# Antibody variants against a bacterial DUF4258 protein

An arginine on a short loop between two strands is the landmark of this site on a bacterial DUF4258 domain-containing protein. Both chains of the starting antibody Fv reach it. All structures and binding effects described here are computed, and none has been measured.

Target sequence: MNRLNRNEAMKLVQRCLKEGQVSFSSHALEELDADDMTTQDAINVLRGGRIETEAEWERGSWRYRVSTPRYVVVVAFRPELNLVVVTAWRK

Starting Fv: VH: QVQLVQSGAEVKKPGASVKVSCKAFGYTFTFYLYHWVRQAPGQGLEWVGWIDDAEGNTRYAQKFQGRVTMTRDTSISTAYMELSRLRSDDTAVYYCARLAGDFDENDEDYWGQGTMVTVSS VL: DIQMTQSPSSVSASVGDRVTIACQASQSIKNYLNWYQQRPGKAPQLLIYKASTLQSGVPSRFSGSGSGTDFTLTINSLQPEDFATYYCQQDRSELVTFGGGTKLEIK

Here is the predicted structure of the unmutated complex.
């Protein structure tokens, strides 16, 4: 996937939530458990959070940080409206 | 088991082009970057570029920009690297590789066997 | 482009020795640094990813450390099968770069 700006990325997050799929990497699930977060907490961050930083290329994909005052959720996009939660943590 | 199998050795004259293929076996995963990395005899690894298998997007090292073209054919799970206007310092083993990433718990790398390309007059 | 500088370019050591190989990035790559081992006549193989995480099947005598710009690979108690060339590689950028390599020779 090509790099998205913050507005494009946030729109795609919302489209994936509404019309697509959300999956979690094994690393993301471990980070959620370590921080006493559920997958629903992460999904709520994706719904209600904001992307305030530019995309970063990390380990073969563009990564986007969706944050609220309490949490950060890092996502990458796959084709066909697939969103992968790569990692997450409590602030 | 994932396996990358490359086309056979090539001998070329300066000014010609070469096209190396890399066929993937033993998996159905898409959404990966296929890297090309070369190694001249007795030298280190040099990254040439990548192509994504899903959309065909490419990135090339600056040194190869304008001389390399990477393509893929998803119907036969095959990636290609074409290098044009060959010169003697392009003599190298060319590897295709799937490098490790966090994506989908794929922490393993996979490398083709390498393709020797010899450029001599 | 992020430049990766490896040192030394070669090292000779005896079985049982501890060997340390350094890799330096021209700008911060956080912990997105991989180490590869390449035996003569073979393709490279991943040894360590995310600076310090051993790939499955890699002996515990290998370790990696560092973050930001300065990284090390350490082999404790060198074995004869460790005779190879070692490369660092960053994947913080969509333009990948490798270090120049360190050839490990057994005395």
């Amino acid at each position: 996937m090509n790099r998205l700006n913050r507005n494009e990325a946030m729109k795609l997050v919302q489209r994936c939530l509404k019309e697509g799929q959300v999956s979690f990497s094994s690393h993301a699930l471990e980070e959620l458990d370590a921080d006493d977060m559920t997958t629903q907490d992460a999904i709520n961050v994706l719904r209600g959070g904001r992307i305030e930083t530019e995309a970063e290329w990390e380990r073969g994909s563009w990564r986007y940080r969706v944050s609220t005052p309490r949490y950060v959720v890092v996502v990458a996009f796959r084709p066909e409206l697939n969103l992968v939660v790569v990692t997450a943590w409590r602030k | 088991q994932v396996q990358l199998v490359q086309s056979g050795a090539e001998v070329k004259k300066p000014g010609a082009s070469v096209k190396v293929s890399c066929k993937a076996f033993g998996y159905t995963f898409t959404f990966y970057l296929y890297h090309w990395v070369r190694q001249a005899p007795g030298q280190g690894l040099e990254w040439v570029g990548w192509i994504d298998d899903a959309e065909g997007n490419t990135r090339y090292a600056q040194k190869f920009q304008g001389r390399v073209t990477m393509t893929r054919d998803t119907s036969i799970s095959t990636a290609y690297m074409e290098l044009s206007r060959l010169r003697s310092d392009d003599t190298a083993v060319y590897y295709c590789a799937r490098l490790a990433g966090d994506f989908d718990e794929n922490d393993e790398d996979y490398w083709g066997q390498g393709t020797m390309v010899t450029v001599s007059s | 482009d992020i430049q990766m500088t490896q040192s030394p370019s070669s090292v000779s050591a005896s079985v049982g020795d501890r060997v340390t190989i350094a890799c330096q990035a021209s700008q911060s790559i956080k912990n997105y640094l991989n180490w590869y081992q390449q035996r003569p006549g073979k393709a490279p193989q991943l040894l360590i990813y995310k600076a310090s995480t051993l790939q499955s099947g890699v002996p515990s005598r290998f370790s990696g450390s560092g973050s930001g710009t300065d990284f090390t690979l350490t082999i404790n108690s060198l074995q004869p099968e460790d005779f190879a060339t070692y490369y660092c590689q960053q994947d913080r950028s969509e333009l990948v770069t490798f270090g120049g390599g360190t050839k490990l020779e057994i005395k």

Numbering runs sequentially along each chain and follows no antibody scheme. Antibody residues are labelled heavy-chain or light-chain; all others, including that arginine, Arg59, belong to the target. Each candidate is compared with the baseline, the best design up to that point.

## Around Arg59 and the target's N-terminus

The first candidate changes heavy-chain aspartate 107 to alanine and light-chain lysine 50 to arginine. The aspartate forms a salt bridge with Arg59, while the lysine lies against Arg59 despite their like charges. Predicted binding is reduced. No reliable pose emerges, but removing a negative charge while keeping a positive one plausibly makes Arg59 harder to accommodate.

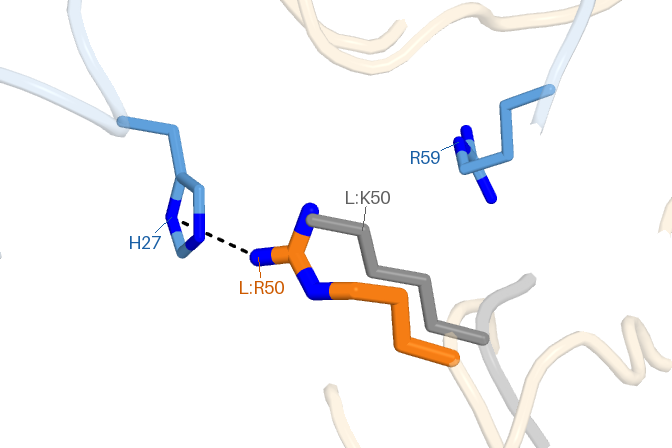
Light-chain lysine 50 to arginine near target His27 and Arg59, with the old side chain gray, the new one orange and the target's residues blue. In every panel, a dashed line is a polar contact in that particular model; the discussion ignores those that don't recur across predictions.

Next come heavy-chain glutamate 55 to leucine and light-chain tyrosine 49 to aspartate. The glutamate hydrogen-bonds to the Met1 backbone, and the tyrosine, a framework residue, grazes Arg59. This pair ranks lower. Its placement on the target is uncertain, so contacts cannot explain the loss.

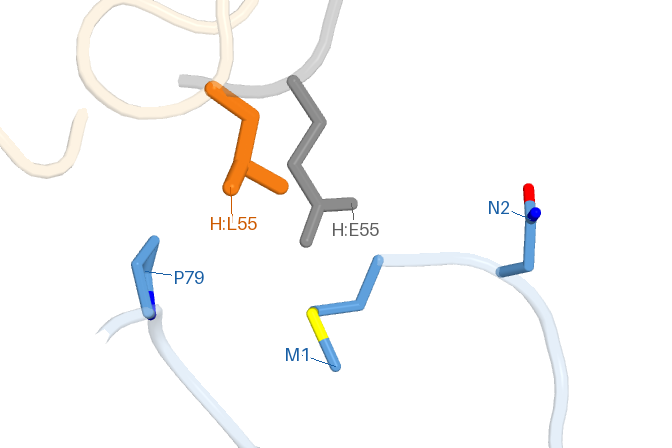
Heavy-chain glutamate 55 to leucine, beside target Met1, Asn2 and Pro79.

Heavy-chain asparagine 57 to leucine is paired with light-chain tyrosine 32 to leucine. The asparagine only brushes Met1 and Asn2; the tyrosine hydrogen-bonds to Glu58 and rests against Glu58 and Arg59. The result is a large predicted gain, and both replacements enter the baseline. Heavy-chain Leu57 settles against Asn2, while light-chain Leu32 stays on Glu58 without the hydrogen bond. A better steric fit may be responsible, though neither leucine can be credited alone.

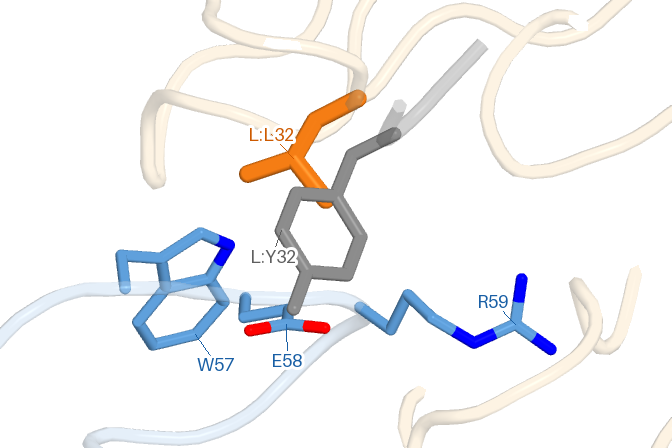
Light-chain tyrosine 32 to leucine, with target Trp57, Glu58 and Arg59.

## Glu58, Arg59 and the Ser26 edge

Another candidate takes heavy-chain glutamate 105 to asparagine and light-chain leucine 32 to arginine. In the baseline, the glutamate hydrogen-bonds to the backbone and side chain of Ser26, and the leucine contacts Glu58. Predicted affinity falls sharply, with no dependable pose. An arginine could in principle pair with Glu58, but it may also crowd and repel Arg59.

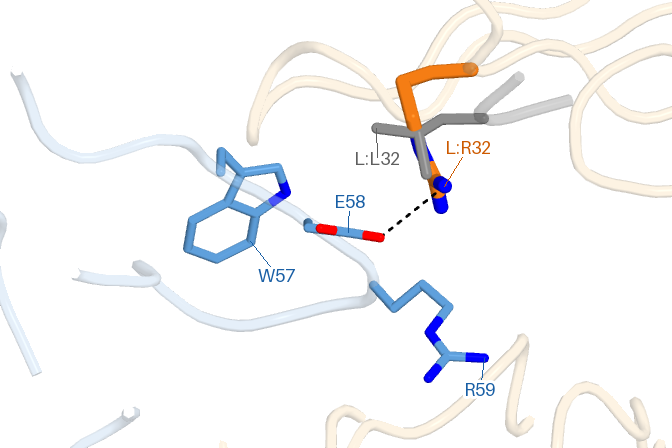
Light-chain leucine 32 to arginine, near target Trp57, Glu58 and Arg59.

Heavy-chain glutamate 55 to proline and light-chain leucine 32 to tyrosine alter residues lying against Met1 and Glu58, respectively. The candidate ranks lower. The proline makes no lasting target contact, while the tyrosine touches Glu58 and hydrogen-bonds to Glu56. Losing the Met1 contact or constraining CDR-H2 may outweigh that bond.

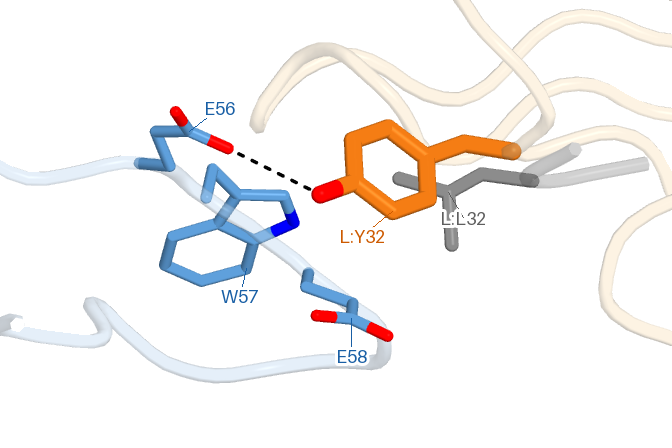
Light-chain leucine 32 to tyrosine, alongside target Glu56, Trp57 and Glu58.

The next pair is heavy-chain aspartate 107 to tryptophan and light-chain asparagine 34 to tryptophan. Both old residues face Arg59, the aspartate through its salt bridge and the asparagine through a faint contact. Predicted binding is greatly reduced. Heavy-chain Trp107 finds no steady partner, although light-chain Trp34 meets Arg59 and light-chain Asp91 gains a hydrogen bond to Trp57. Aromatic bulk seems a poor substitute for charge pairing here.

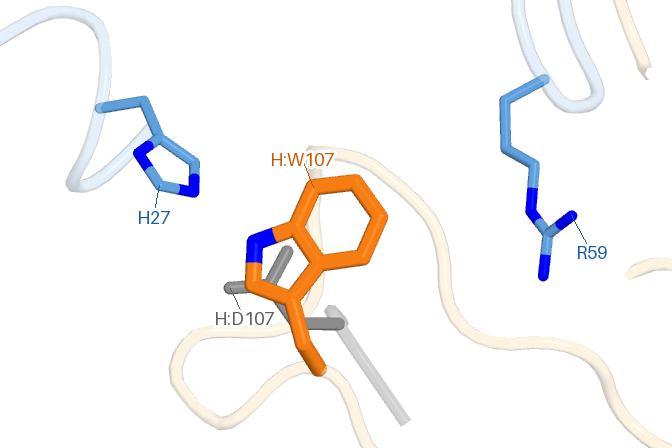
Heavy-chain aspartate 107 to tryptophan, with target His27 and Arg59.

Within CDR-H3, heavy-chain glycine 101 to asparagine accompanies heavy-chain glutamate 105 to alanine. The glycine skims Arg59, and the glutamate hydrogen-bonds to Ser26. Predicted binding is essentially unchanged, and the baseline stays. The asparagine still only skims Arg59 and the alanine hardly reaches Ser26, which suggests that the Ser26 bonds contribute little.

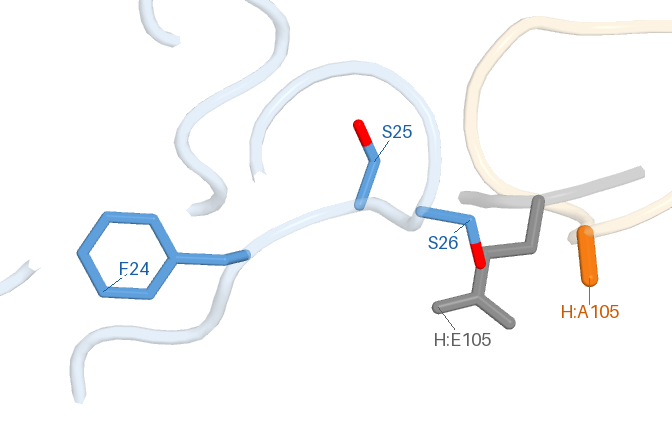
Heavy-chain glutamate 105 to alanine, beside target Phe24, Ser25 and Ser26.

## The Trp57 hairpin and its flanks

In CDR-L3, light-chain aspartate 91 to isoleucine is combined with light-chain glutamate 94 to phenylalanine. The aspartate sits against Arg59, and the glutamate lies across Trp57 and Trp62. A large predicted loss follows. The complex cannot be modelled with confidence, but taking another acidic neighbour from Arg59 is a plausible cause, as is crowding at the tryptophans.

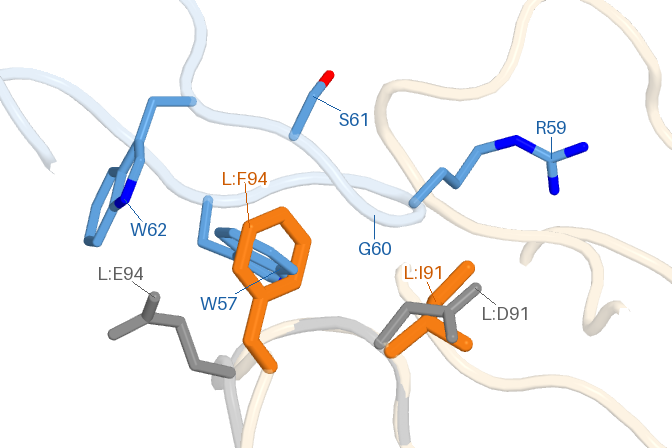
Light-chain aspartate 91 to isoleucine and glutamate 94 to phenylalanine, laid onto the earlier design's pose near target Trp57, Arg59 and Trp62.

Heavy-chain leucine 57 to glutamine and light-chain glutamate 94 to alanine come next. The leucine contacts Asn2, and the glutamate spans Trp57 and Trp62. Predicted affinity falls. Although the glutamine hydrogen-bonds to the backbone and side chain of Asn2, the alanine reaches only Trp57. Uncovering Trp62 may cost more than the new bonds return.

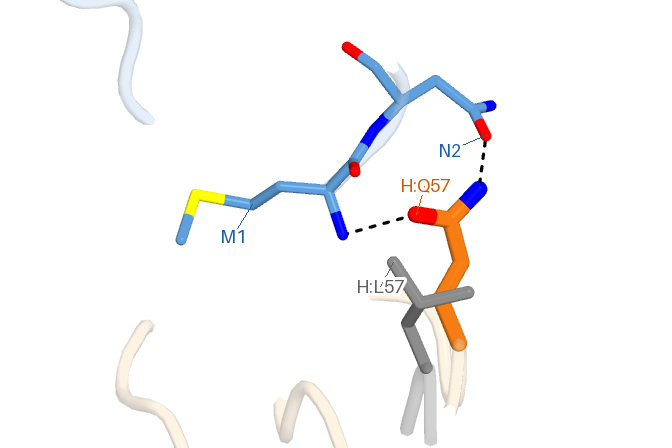
Heavy-chain leucine 57 to glutamine, with target Met1 and Asn2.

The following candidate changes heavy-chain phenylalanine 31 to tyrosine and light-chain tyrosine 49 to valine. The phenylalanine rests on Arg78 and Pro79, and the light-chain tyrosine on Arg59. It ranks about level with the baseline and is not carried forward. Heavy-chain Tyr31 keeps the same partners, while the valine scarcely reaches Arg59. Either ring apparently suits the first position, and the framework contact looks dispensable.

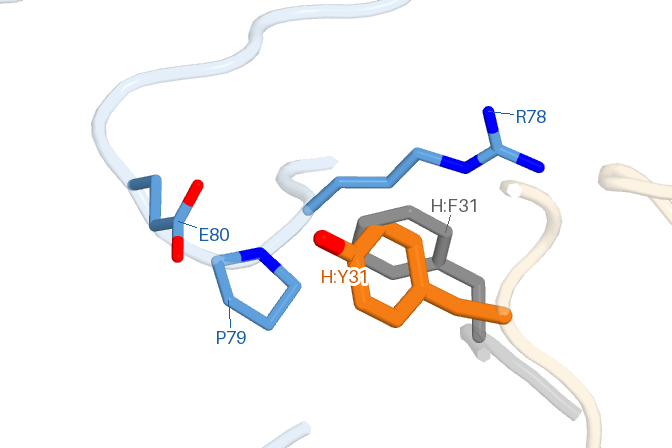
Heavy-chain phenylalanine 31 to tyrosine, near target Arg78, Pro79 and Glu80.

Heavy-chain glutamate 55 to asparagine is tried with heavy-chain glycine 101 to glutamine. The glutamate leans on Met1, and the glycine has marginal contact with Arg59. Predicted binding is improved, and both replacements join the baseline. The glutamine meets Gly60 and hydrogen-bonds to its backbone, the new asparagine lightly touches Met1 and Asn2, and light-chain Asn34 gains a hydrogen bond to Arg59. Glutamine may span a gap that asparagine at heavy-chain position 101 does not, though its effect is not isolated.

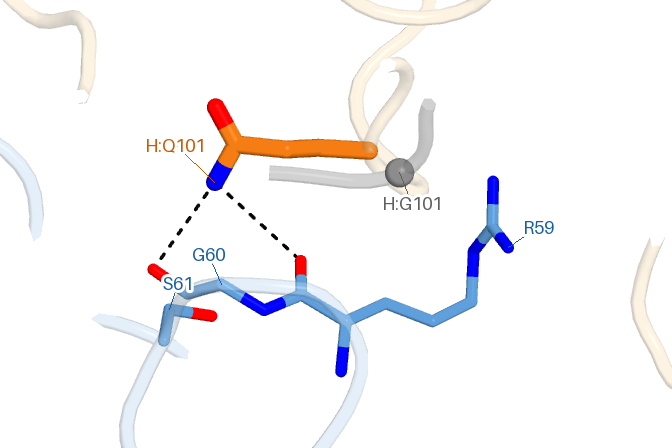
Heavy-chain glycine 101 to glutamine, beside target Arg59, Gly60 and Ser61.

Next are heavy-chain leucine 33 to arginine and light-chain aspartate 91 to glycine. The leucine fits against Trp57 and Gly60; the aspartate now holds Arg59 through a salt bridge and a backbone-to-backbone hydrogen bond. The candidate ranks far lower and yields no trustworthy pose. Glycine cannot supply the salt bridge, and a long, charged arginine probably fits the leucine's place poorly.

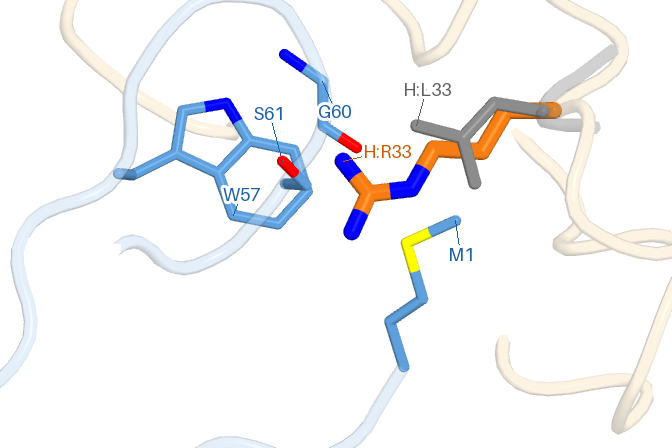
Heavy-chain leucine 33 to arginine, laid onto the earlier design's pose with target Met1, Trp57, Gly60 and Ser61.

## From Asn2 across the Arg78 face and hairpin

In CDR-H2, heavy-chain aspartate 53 to alanine accompanies heavy-chain leucine 57 to asparagine. The aspartate has no consistent target contact, and the leucine by now only grazes Met1 and Asn2. Predicted affinity rises, making this the baseline. The alanine also stays clear of the target, but heavy-chain Asn57 and Asn55 each hydrogen-bond to Asn2, while light-chain Asn34 loses its bond to Arg59. The restored asparagine may work better among its new neighbours, or the alanine may help indirectly through loop shape.

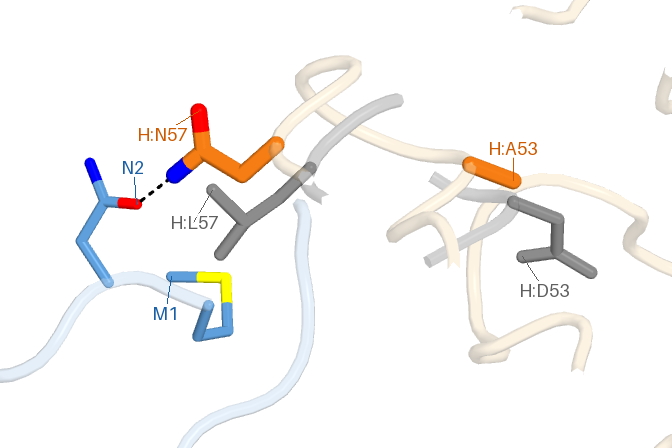
Heavy-chain leucine 57 to asparagine and aspartate 53 to alanine, with target Met1 and Asn2.

Heavy-chain tyrosine 32 to glutamate is paired with heavy-chain phenylalanine 103 to valine. The tyrosine hydrogen-bonds to Arg78, and the phenylalanine covers Ala76, Arg78, Val84 and Val86. The predicted loss is large. The glutamate forms a salt bridge with Arg78, but the valine misses Ala76 and Val86, and heavy-chain Asn55 and Gln101 lose their hydrogen bonds to the target. An underfilled hydrophobic patch is a likely contributor.

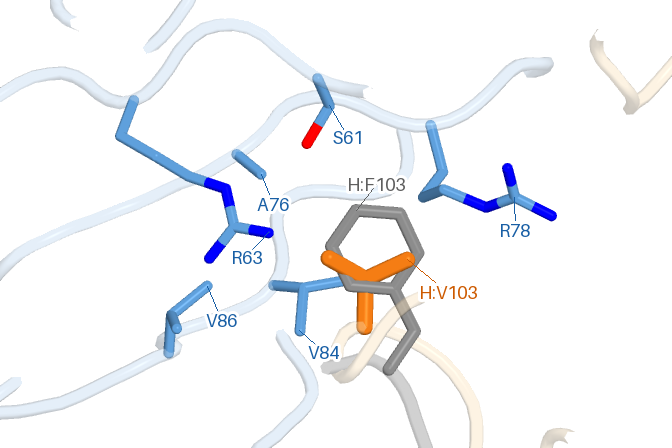
Heavy-chain phenylalanine 103 to valine, among target Ala76, Arg78, Val84 and Val86.

Another candidate combines heavy-chain alanine 54 to valine with light-chain leucine 32 to tyrosine. The alanine touches Pro79, and the leucine touches Glu58 and Arg59. Predicted affinity holds roughly steady, so the baseline is kept. Those contacts persist, and the tyrosine adds a hydrogen bond to Glu58 as light-chain Lys30 loses its salbridge to that residue. These changes may cancel, and leucine's advantage over tyrosine, if any, seems to depend on context.

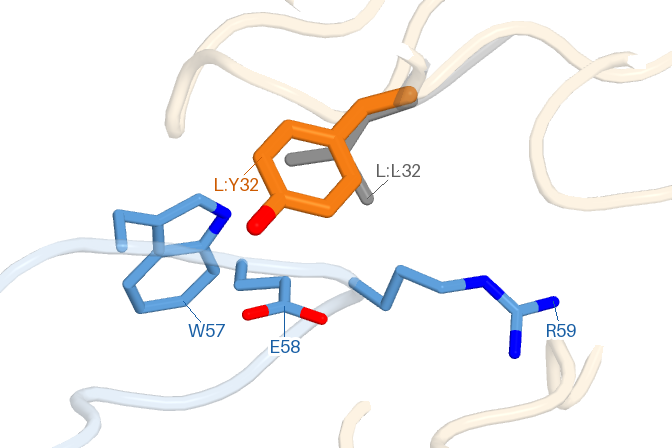
Light-chain leucine 32 to tyrosine, near target Trp57, Glu58 and Arg59.

Heavy-chain aspartate 104 to methionine comes with light-chain serine 93 to lysine. The aspartate just reaches Ser25, and the serine's backbone hydrogen-bonds to Trp57. Predicted binding is reduced. The lysine keeps the backbone bond, the methionine has no stable partner, and heavy-chain Ala54 slips off Pro79. These small differences do not clearly explain the result.

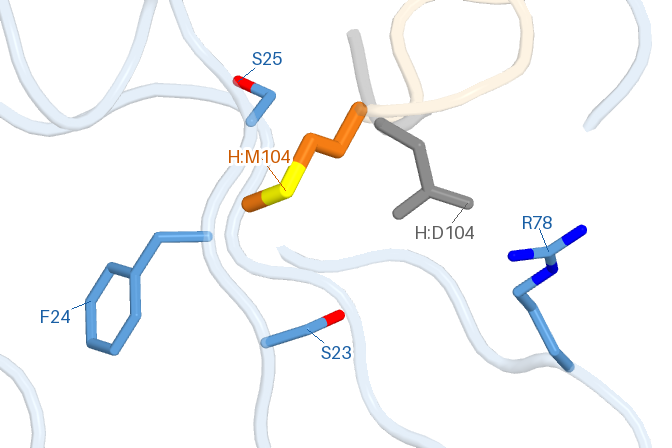
Heavy-chain aspartate 104 to methionine, with target Ser23, Phe24, Ser25 and Arg78.

Heavy-chain asparagine 57 to serine is combined with heavy-chain phenylalanine 103 to tryptophan. The asparagine hydrogen-bonds to Asn2, and the phenylalanine occupies the patch formed by Ala76, Arg78, Val84 and Val86. This candidate ranks lower. The serine makes only glancing contact with Asn2, while the tryptophan keeps Arg78 and Val84 but trades Ala76 and Val86 for Ser61. Both the lost bond and a poorer ring fit may contribute.

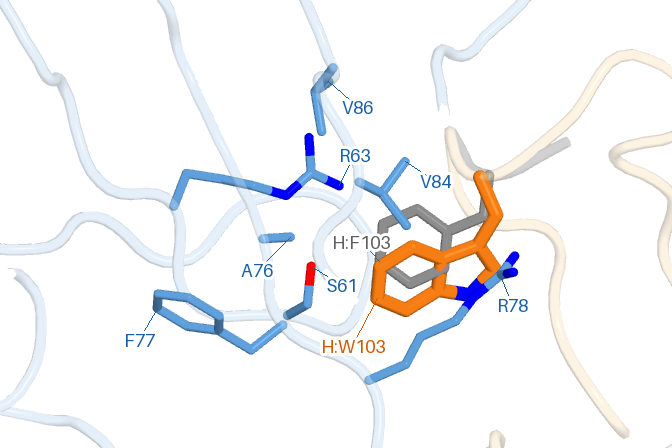
Heavy-chain phenylalanine 103 to tryptophan, among target Ser61, Ala76, Arg78, Val84 and Val86.

## The whole interface

The highest-ranking design is: VH: QVQLVQSGAEVKKPGASVKVSCKAFGYTFTFYLYHWVRQAPGQGLEWVGWIDAANGNTRYAQKFQGRVTMTRDTSISTAYMELSRLRSDDTAVYYCARLAQDFDENDEDYWGQGTMVTVSS VL: DIQMTQSPSSVSASVGDRVTIACQASQSIKNLLNWYQQRPGKAPQLLIYKASTLQSGVPSRFSGSGSGTDFTLTINSLQPEDFATYYCQQDRSELVTFGGGTKLEIK

It differs from the start by heavy-chain aspartate 53 to alanine, glutamate 55 to asparagine and glycine 101 to glutamine, together with light-chain tyrosine 32 to leucine. Its predicted binding is greatly improved over the start, and its interface is modelled with confidence.

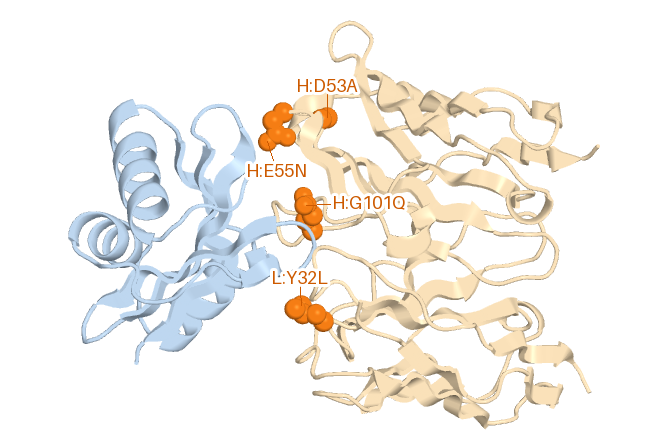
The whole final complex, with the target pale blue, the antibody pale orange and the side chains that differ from the start as orange spheres.

Because the replacements come in pairs, preferences at single positions remain inferences. The predictions favor acidic side chains around Arg59: light-chain Asp91, heavy-chain Asp102, which also pairs with Arg63, and heavy-chain Asp107, whose salt bridge appears in earlier baselines. Along the adjoining strands, the best model has light-chain Lys30 opposite Glu56 and Glu58, nonpolar heavy-chain Leu33 and Trp50 against Trp57, and light-chain Glu94 reaching Trp62. Light-chain position 32 accepts an uncharged leucine or tyrosine.

On the Arg78 face, the predictions favor phenylalanine at heavy-chain position 103, an aromatic ring at 31 and tyrosine at 32. Neutral amides suit the polar contacts, with heavy-chain Gln101 at the Gly60 backbone and heavy-chain Asn55 and Asn57 at Asn2. The predictions disfavor stripping acids from around Arg59, introducing arginines beside the hairpin, and shrinking or enlarging heavy-chain Phe103. A new hydrogen bond or salt bridge is not enough for a predicted gain when close packing is lost elsewhere.